The target is ADP-ribose pyrophosphatase.

Target sequence: MSDYPPQDGRRHEPLPEPHPDWHVIESVPEYETGWFVAGYDRVEQPDGTEKRYYWAELPTAVVITAVTDDHVLFVEQYRPTIRHEQLELPAGVVEAGESATAAAERELEEETGFCADSLSVLEEVWVATGVLRHKRAYVFAEGLTPTQQDLDDSEFLTPRAVPADEALPTARSRPLNEATLQGLTLADEEGLL

Starting minibinder sequence: GEEAQRFIRSFIRYVARNVFTADDGEARRLIEQLRRVLAEYGDDMEEYQRLRLEAALRFLENR

The predicted pose of the binder on its target:
């Protein structure tokens, strides 16, 4: 399947056409869930040999650095996939028809009970390009005002606030979350912390 | 303590339900309550709790 939509209706950007020296002979989905698909492309490489290039396609995610009163908002949660508690930046999936900043505002409100006057995308990146078809948008949010907190029952998370000058050291604590470290590093490079 | 934390969490929920629908009289009362709770329970608050209540206070003061 060379062009697949999300099974739950979530939007995925189409991939560019293959480079002419890297011919895709077939695309084979092998495992489909409600939110990601895994499979492989059988590819004729430039030297004429064939190889299976395995992939997993995930929806685009947003990761949010939100600042108020010299603090950064985090969420604390147990991550069953790694069987560990994590202190992370708020994050979530971009839904079909939703911009990255709209997704970020929605996820920030749902996870922390704040909405933001200003949201801007600092960077959009490809993640783990050796296996993942997955993009992550890093969003900076400020001008926070309270809303009614409406935590999704299925997430089980607790909002936390960390002083901005402690945010990077906090993100480096083990077990280290790569998205949280990268989001804070990007904001710090822009002078936003 | 535990009793202070139960009160703070309950107060945060109360403020959240009322901050956006308050008329002028209700807003003035909420501002007074927020100032009192922040002053009296500040040592018992987690940073997130304090920031949440301070943000509500600023919202009401700037309406």
């Amino acid at each position: 399947m060379s062009d697949y939509p999300p099974q739950d209706g979530r939007r995925h950007e189409p991939l560019p056409e293959p480079h002419p020296d890297w011919h895709v002979i077939e695309s084979v989905p092998e495992y489909e869930t409600g939110w990601f698909v895994a499979g492989y492309d059988r590819v004729e490489q430039p030297d004429g040999t064939e190889k299976r290039y395995y992939w997993a396609e995930l929806p685009t995610a947003v990761v949010i650095t939100a600042v108020t009163d010299d603090h950064v908002l985090f969420v604390e949660q147990y991550r069953p996939t790694i069987r560990h508690e994590q202190l992370e930046l708020p994050a979530g999936v971009v839904e079909a028809g939703e911009s990255a900043t709209a997704a970020a505002e929605r996820e920030l409100e749902e996870e922390t009970g704040f909405c933001a006057d200003s949201l801007s995308v600092l960077e959009e990146v490809w993640v783990a390009t050796g296996v993942l078809r997955h993009k992550r948008a890093y969003v900076f949010a400020e001008g926070l005002t309270p809303t009614q907190q409406d935590l999704d029952d299925s997430e089980f998370l607790t909002p936390r606030a960390v002083p901005a000058d402690e945010a990077l050291p906090t993100a480096r604590s083990r077990p280290l979350n790569e998205a949280t470290l990268q989001g804070l590093t990007l904001a710090d490079e822009e002078g936003l912390l | 303590g535990e009793e202070a934390q139960r009160f703070i969490r309950s107060f945060i929920r109360y403020v959240a339900r009322n901050v956006f629908t308050a008329d002028d009289g209700e807003a003035r009362r909420l501002i007074e309550q927020l100032r009192r709770v922040l002053a009296e329970y500040g040592d018992d608050m987690e940073e997130y709790q304090r920031l949440r209540l301070e943000a509500a206070l600023r919202f009401l003061e700037n309406r």

All structures and binding effects described here come from computation, not measurement.

## Variant 1: position 52

Q: Arg52, in the binder's third helix, rests against target Gly113 and Phe114 and hydrogen-bonds to the backbone of Thr147. What does tyrosine in place of Arg52 do?

A: This variant is expected to be a stronger binder than the start and becomes the incumbent, the design to build on and compare against. Tyr52 keeps the backbone bond and lies against target Phe114 and Pro146. Its ring probably suits these nonpolar neighbours better than a flexible, charged chain.

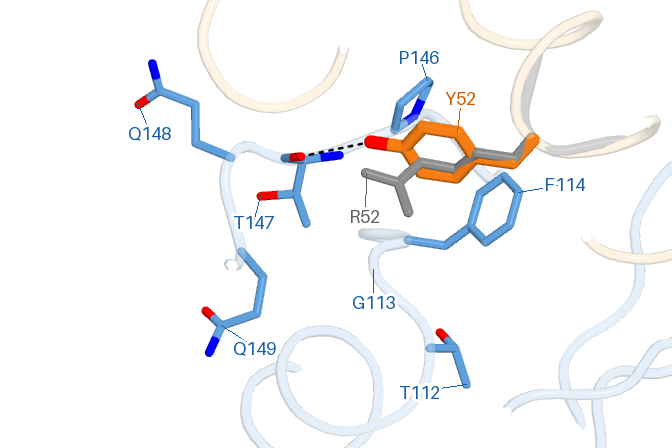
Tyrosine (orange) in place of binder Arg52 (gray), with target residues in blue, including Phe114, Pro146 and Thr147. Only one of the repeated predictions is pictured each time, with dashes for its possible hydrogen bonds; a bond that most other predictions lack is treated as absent in the text.

## Variant 2: positions 13 and 48

Q: Binder Arg13, in the first helix, forms a salt bridge with target Asp152. Binder Tyr48, in the third, hydrogen-bonds to the backbone of target Thr112 and touches Phe114, Pro159 and Arg160. What about glutamine in place of Arg13 and isoleucine in place of Tyr48?

A: A weaker binder is expected. Gln13 loses the salt bridge. Ile48 keeps the packing and adds target Leu73 and Ala161, but cannot bond to Thr112. Either loss could be responsible.

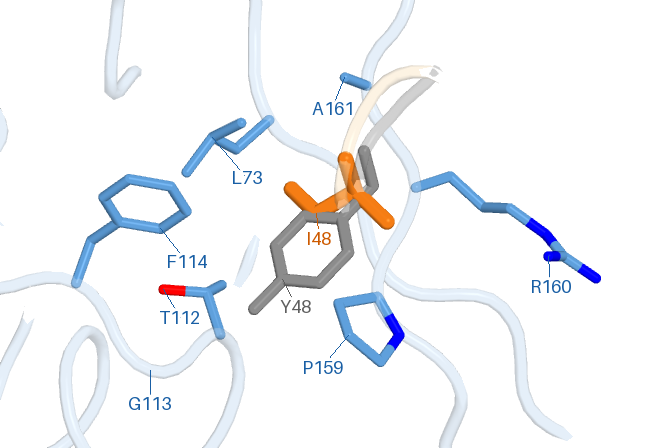
Isoleucine in place of binder Tyr48, near target Leu73, Thr112 and Phe114.

## Variant 3: position 48

Q: How does tryptophan in place of Tyr48 fare at the same site, beside target Thr112 and Phe114?

A: It is expected to bind more weakly than the incumbent. Trp48 still bonds to the target's Thr112 backbone, keeps the packing partners and even reaches Leu151, so the contacts do not explain the result.

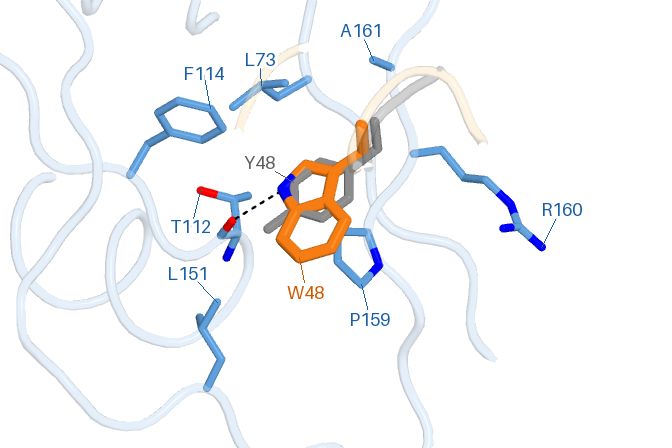
Tryptophan in place of binder Tyr48, among target Thr112, Phe114 and Leu151.

## Variant 4: positions 16 and 48

Q: Binder Ala16, in the first helix, only grazes target Thr147, Gln148 and Gln149, while binder Tyr48 bonds to target Thr112. What follows from serine in place of Ala16 and isoleucine in place of Tyr48?

A: The pair is expected to make a weaker binder. Ser16 stays peripheral, and Ile48 keeps the packing without the hydrogen bond. Losing tyrosine, as in variant 2, is the likely cause.

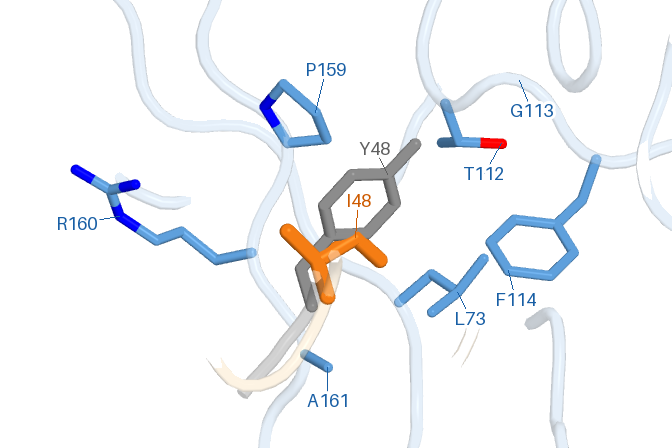
Isoleucine in place of binder Tyr48, beside target Thr112, Pro159 and Ala161.

## Variant 5: positions 47 and 56

Q: In the binder's third helix, Glu47 hydrogen-bonds to target His71, and Ala56 hardly reaches target Pro146. What happens with aspartate in place of Glu47 and serine in place of Ala56?

A: The result is expected to be a stronger binder, and both replacements carry forward. Asp47 keeps the bond and also nestles against His71, while Ser56 remains marginal. The shorter acid may fit more snugly, though neither replacement is tested alone.

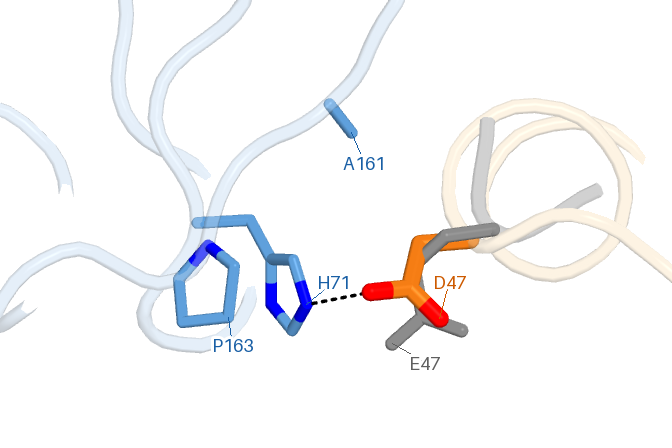
Aspartate in place of binder Glu47, with target His71, Ala161 and Pro163.

## Variant 6: positions 51 and 59

Q: On the same binder helix, Leu51 leans on target Asp69 and His71, and Phe59 brushes target Pro146. What comes of lysine in place of Leu51 and methionine in place of Phe59?

A: This is expected to be a far weaker binder. No reliable bound arrangement emerges, so new contacts cannot be read. Burying a charge at position 51 is one possible cost.

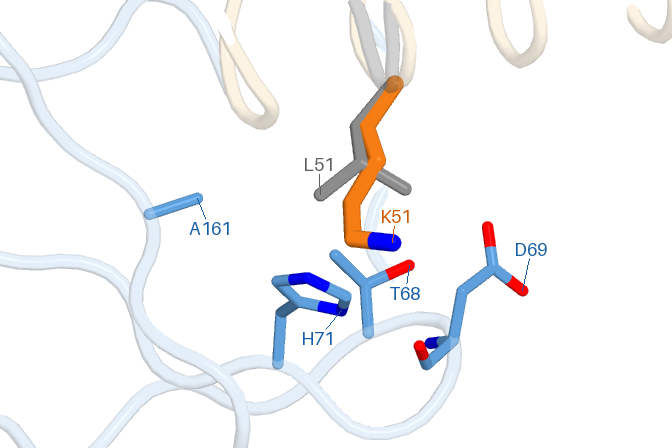
Lysine in place of binder Leu51, overlaid on the incumbent's pose near target Asp69 and His71.

## Variant 7: positions 46 and 51

Q: Glu46, in a binder loop, forms a salt bridge with target Arg160, and binder Leu51 touches target Asp69 and His71. How do glycine in place of Glu46 and methionine in place of Leu51 compare?

A: Binding is expected to be weaker. Met51 reaches target Thr68, Leu73, Phe114 and Ala161, but Gly46 makes no lasting contact. The lost salt bridge or a looser loop may outweigh the new packing.

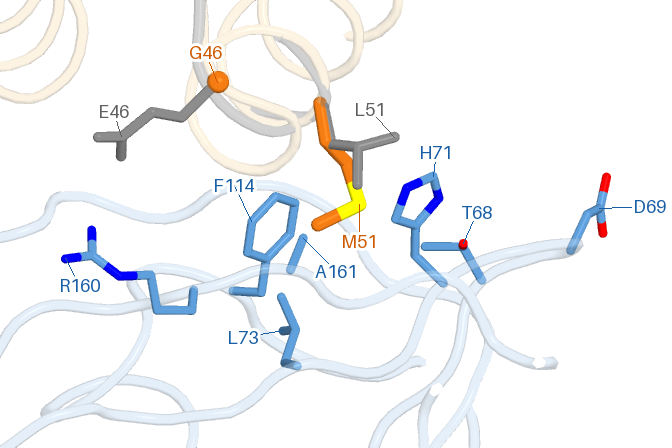
Glycine in place of binder Glu46 and methionine in place of Leu51, with target Leu73, Phe114 and Arg160.

## Variant 8: positions 46 and 47

Q: Binder Glu46 and Asp47 engage target Arg160 and His71, respectively. What is the effect of tyrosine in place of Glu46 and histidine in place of Asp47?

A: A much weaker binder is expected, and its placement on the target is uncertain. Removing both acids plausibly deprives Arg160 and His71 of complementary partners, and the rings may also crowd the site.

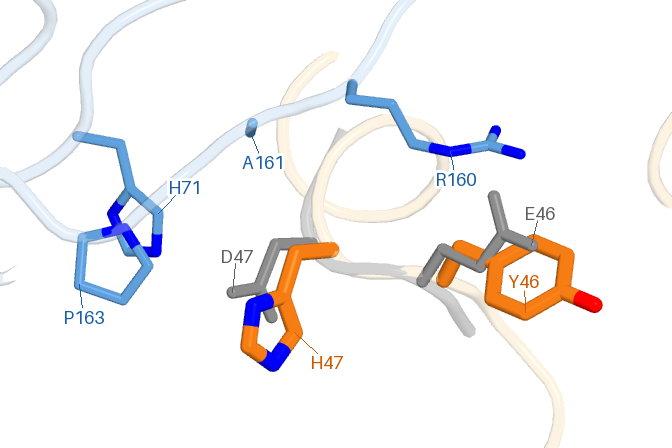
Tyrosine in place of binder Glu46 and histidine in place of Asp47, near target His71 and Arg160.

## Variant 9: positions 51 and 58

Q: Binder Leu51 sits against target Asp69 and His71, and Arg58, two turns along the binder helix, forms a salt bridge with Asp69. What about tyrosine in place of Leu51 and lysine in place of Arg58?

A: The variant is expected to bind far more weakly and yields no trustworthy complex. Since lysine preserves the charge, tyrosine's bulk is the likelier problem, though the two are not separated.

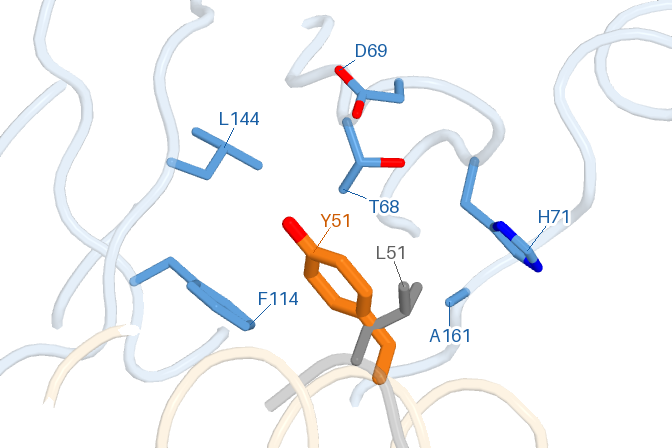
Tyrosine in place of binder Leu51, with target Thr68, Asp69 and His71.

## Variant 10: positions 48 and 51

Q: Binder Tyr48 bonds to target Thr112, and binder Leu51 contacts target Asp69 and His71. What do phenylalanine in place of Tyr48 and serine in place of Leu51 give?

A: They are expected to give a far weaker binder, whose position cannot be modelled reliably. Phenylalanine lacks the bonding hydroxyl and serine offers little nonpolar surface, so both may contribute.

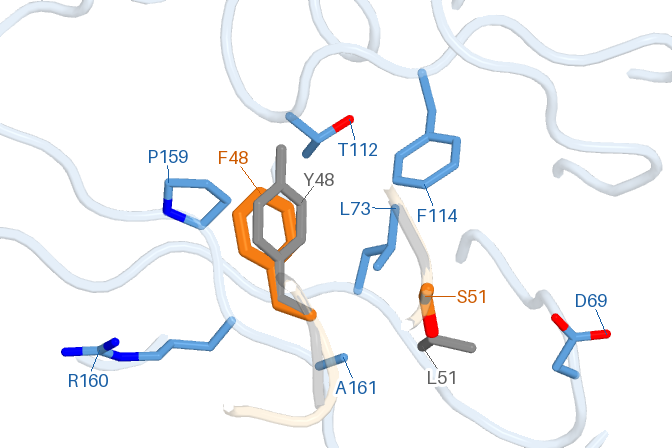
Phenylalanine in place of binder Tyr48 and serine in place of Leu51, overlaid on the incumbent's pose near target Asp69, Thr112 and Phe114.

## Variant 11: positions 21 and 48

Q: Thr21, in the binder's first helix, skims target Gln148, while binder Tyr48 lies against target Phe114, Pro159 and Arg160. How do tyrosine in place of Thr21 and glutamine in place of Tyr48 fare?

A: Expected binding is much weaker, with no dependable structure to inspect. Glutamine can donate a hydrogen bond but probably cannot match the ring's packing. Tyr21 may share the blame.

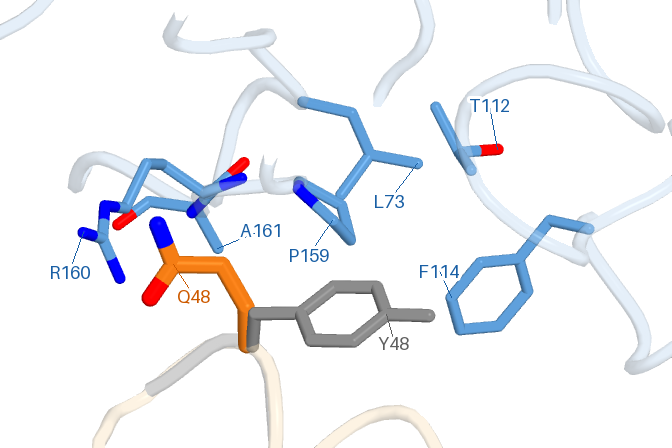
Glutamine in place of binder Tyr48, overlaid on the incumbent's pose beside target Phe114, Pro159 and Arg160.

## Variant 12: positions 48 and 51

Q: Binder Tyr48 and Leu51 together span the target from Thr112 to Asp69 and His71. What happens with glutamine in place of Tyr48 and glutamate in place of Leu51?

A: This too is expected to be a far weaker binder, and its contacts are unresolved. Besides the missing ring, a negative charge near target Asp69 could cause repulsion.

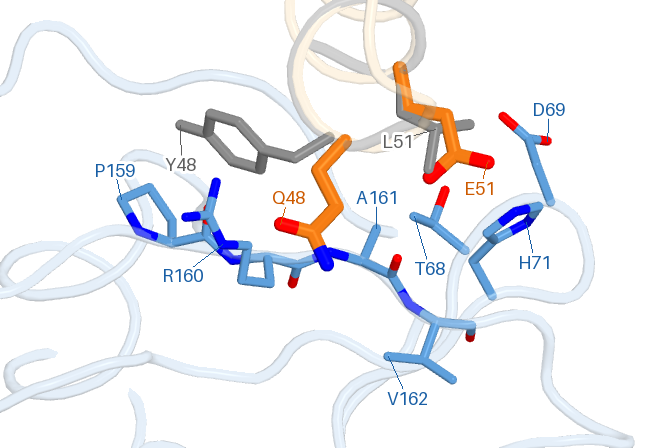
Glutamine in place of binder Tyr48 and glutamate in place of Leu51, overlaid on the incumbent's pose near target Asp69, His71 and Arg160.

## Variant 13: positions 20 and 50

Q: Phe20, in the binder's first helix, covers target Pro146, Thr147 and Gln148. Binder Arg50, in the third, scarcely meets target His71. What follows from arginine in place of Phe20 and lysine in place of Arg50?

A: A stronger binder is expected, and it becomes the incumbent. Arg20 hydrogen-bonds to target Thr145 and the Pro146 backbone while resting on Thr147. Lys50 has no persistent contact. Binder Val19 now touches target Pro146, while target Asp69 loses its contacts with binder Leu51 and Arg58, along with its unfavourable closeness to binder Glu54. The new hydrogen bonds are a plausible cause, but these shifts and Lys50 may also matter.

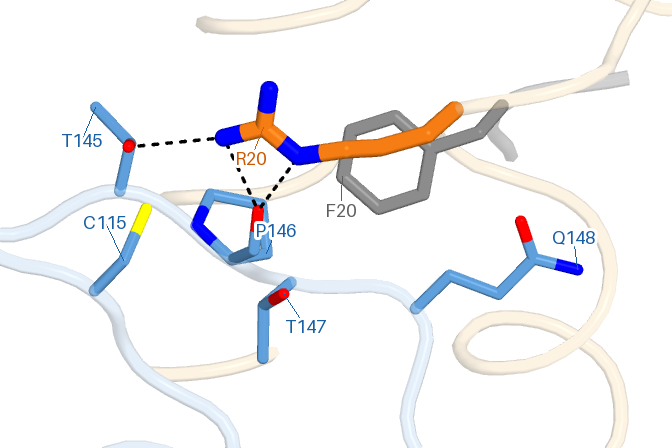
Arginine in place of binder Phe20, with target Thr145, Pro146 and Thr147.

## Variant 14: position 48

Q: Binder Tyr48 now contacts target Phe114, Pro159, Arg160 and Ala161 and still bonds to Thr112. What does histidine in place of Tyr48 do?

A: It is expected to make the binder weaker. His48 retains the backbone bond but loses target Phe114 and Ala161, suggesting that this site needs tyrosine's packing as well as a donor.

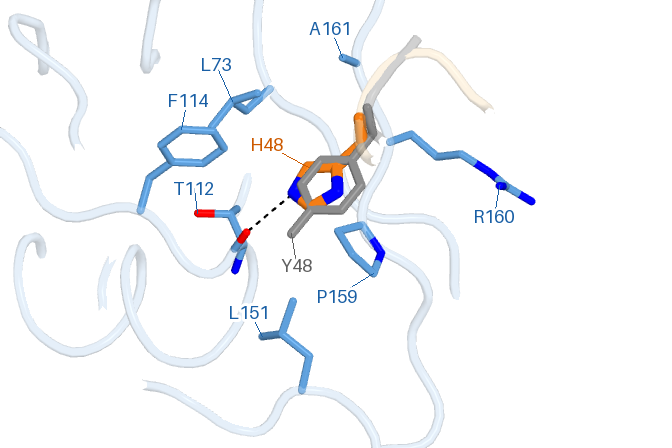
Histidine in place of binder Tyr48, among target Thr112, Phe114 and Ala161.

## Variant 15: positions 20 and 59

Q: Binder Arg20 bonds to target Thr145 and Pro146, and binder Phe59 now rests on both. What about tyrosine in place of Arg20 and tryptophan in place of Phe59?

A: Relative to the incumbent, a weaker binder is expected. Tyr20 trades the hydrogen bonds for contact with target Gln148, and Trp59 finds no stable partner. Target Pro146 gains binder Ala55 but loses Val19. Either replacement could loosen the hold on this strand.

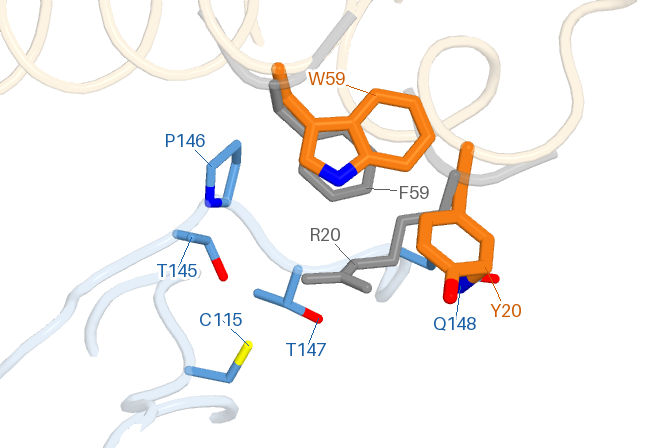
Tyrosine in place of binder Arg20 and tryptophan in place of Phe59, near target Thr145, Pro146 and Gln148.

## Variant 16: positions 20 and 46

Q: Binder Arg20 bonds to target Thr145 and Pro146, and binder Glu46 pairs with target Arg160. How do leucine in place of Arg20 and glutamine in place of Glu46 compare?

A: This variant is expected to be a weaker binder, so the incumbent stays. Leu20 keeps only the packing against target Thr147, and Gln46 reduces the salt bridge to a hydrogen bond. Both losses probably count.

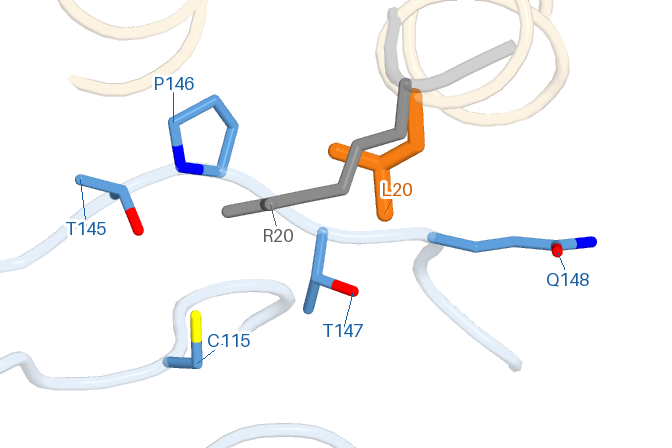
Leucine in place of binder Arg20, with target Thr145, Pro146 and Thr147.

## What the predictions favor

The best design overall is variant 13, which is expected to be a far stronger binder than the start and has a confidently modelled interface. It carries the replacements Arg20, Asp47, Lys50, Tyr52 and Ser56.

Final sequence: GEEAQRFIRSFIRYVARNVRTADDGEARRLIEQLRRVLAEYGDDMEDYQKLYLEASLRFLENR

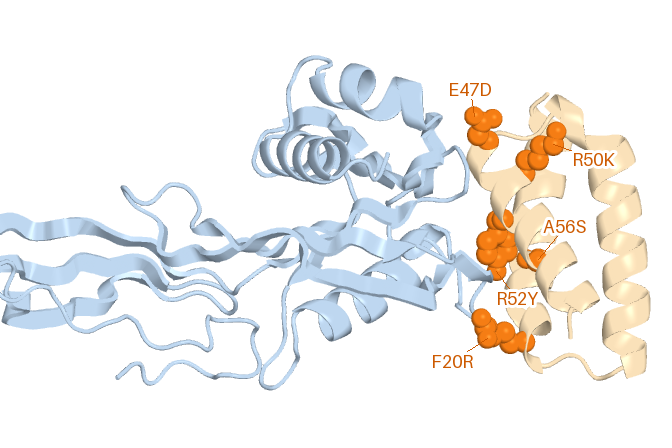
The whole final complex, with the target pale blue, the binder pale orange and side chains that differ from the start as orange spheres.

The predictions favor a third helix that sets two tyrosines against target Phe114, each also bonding to the backbone: binder Tyr48 to target Thr112, and binder Tyr52 to target Thr147. Single replacements support both choices.

The other preferences rest on paired replacements and are less certain. They are glutamate at binder position 46 for target Arg160, aspartate at 47 for target His71, and a moderately sized, nonpolar leucine at 51. Target Thr145 and Pro146 appear best served by a hydrogen-bonding arginine at binder position 20 and phenylalanine at 59.

The predictions argue against exchanging binder Tyr48, even for another aromatic residue, and against removing the acids at 46 and 47 or the hydrogen bonds at 20. Charged, very small or bulky side chains at 51 are also best avoided, since every variant carrying one is expected to be a far weaker binder.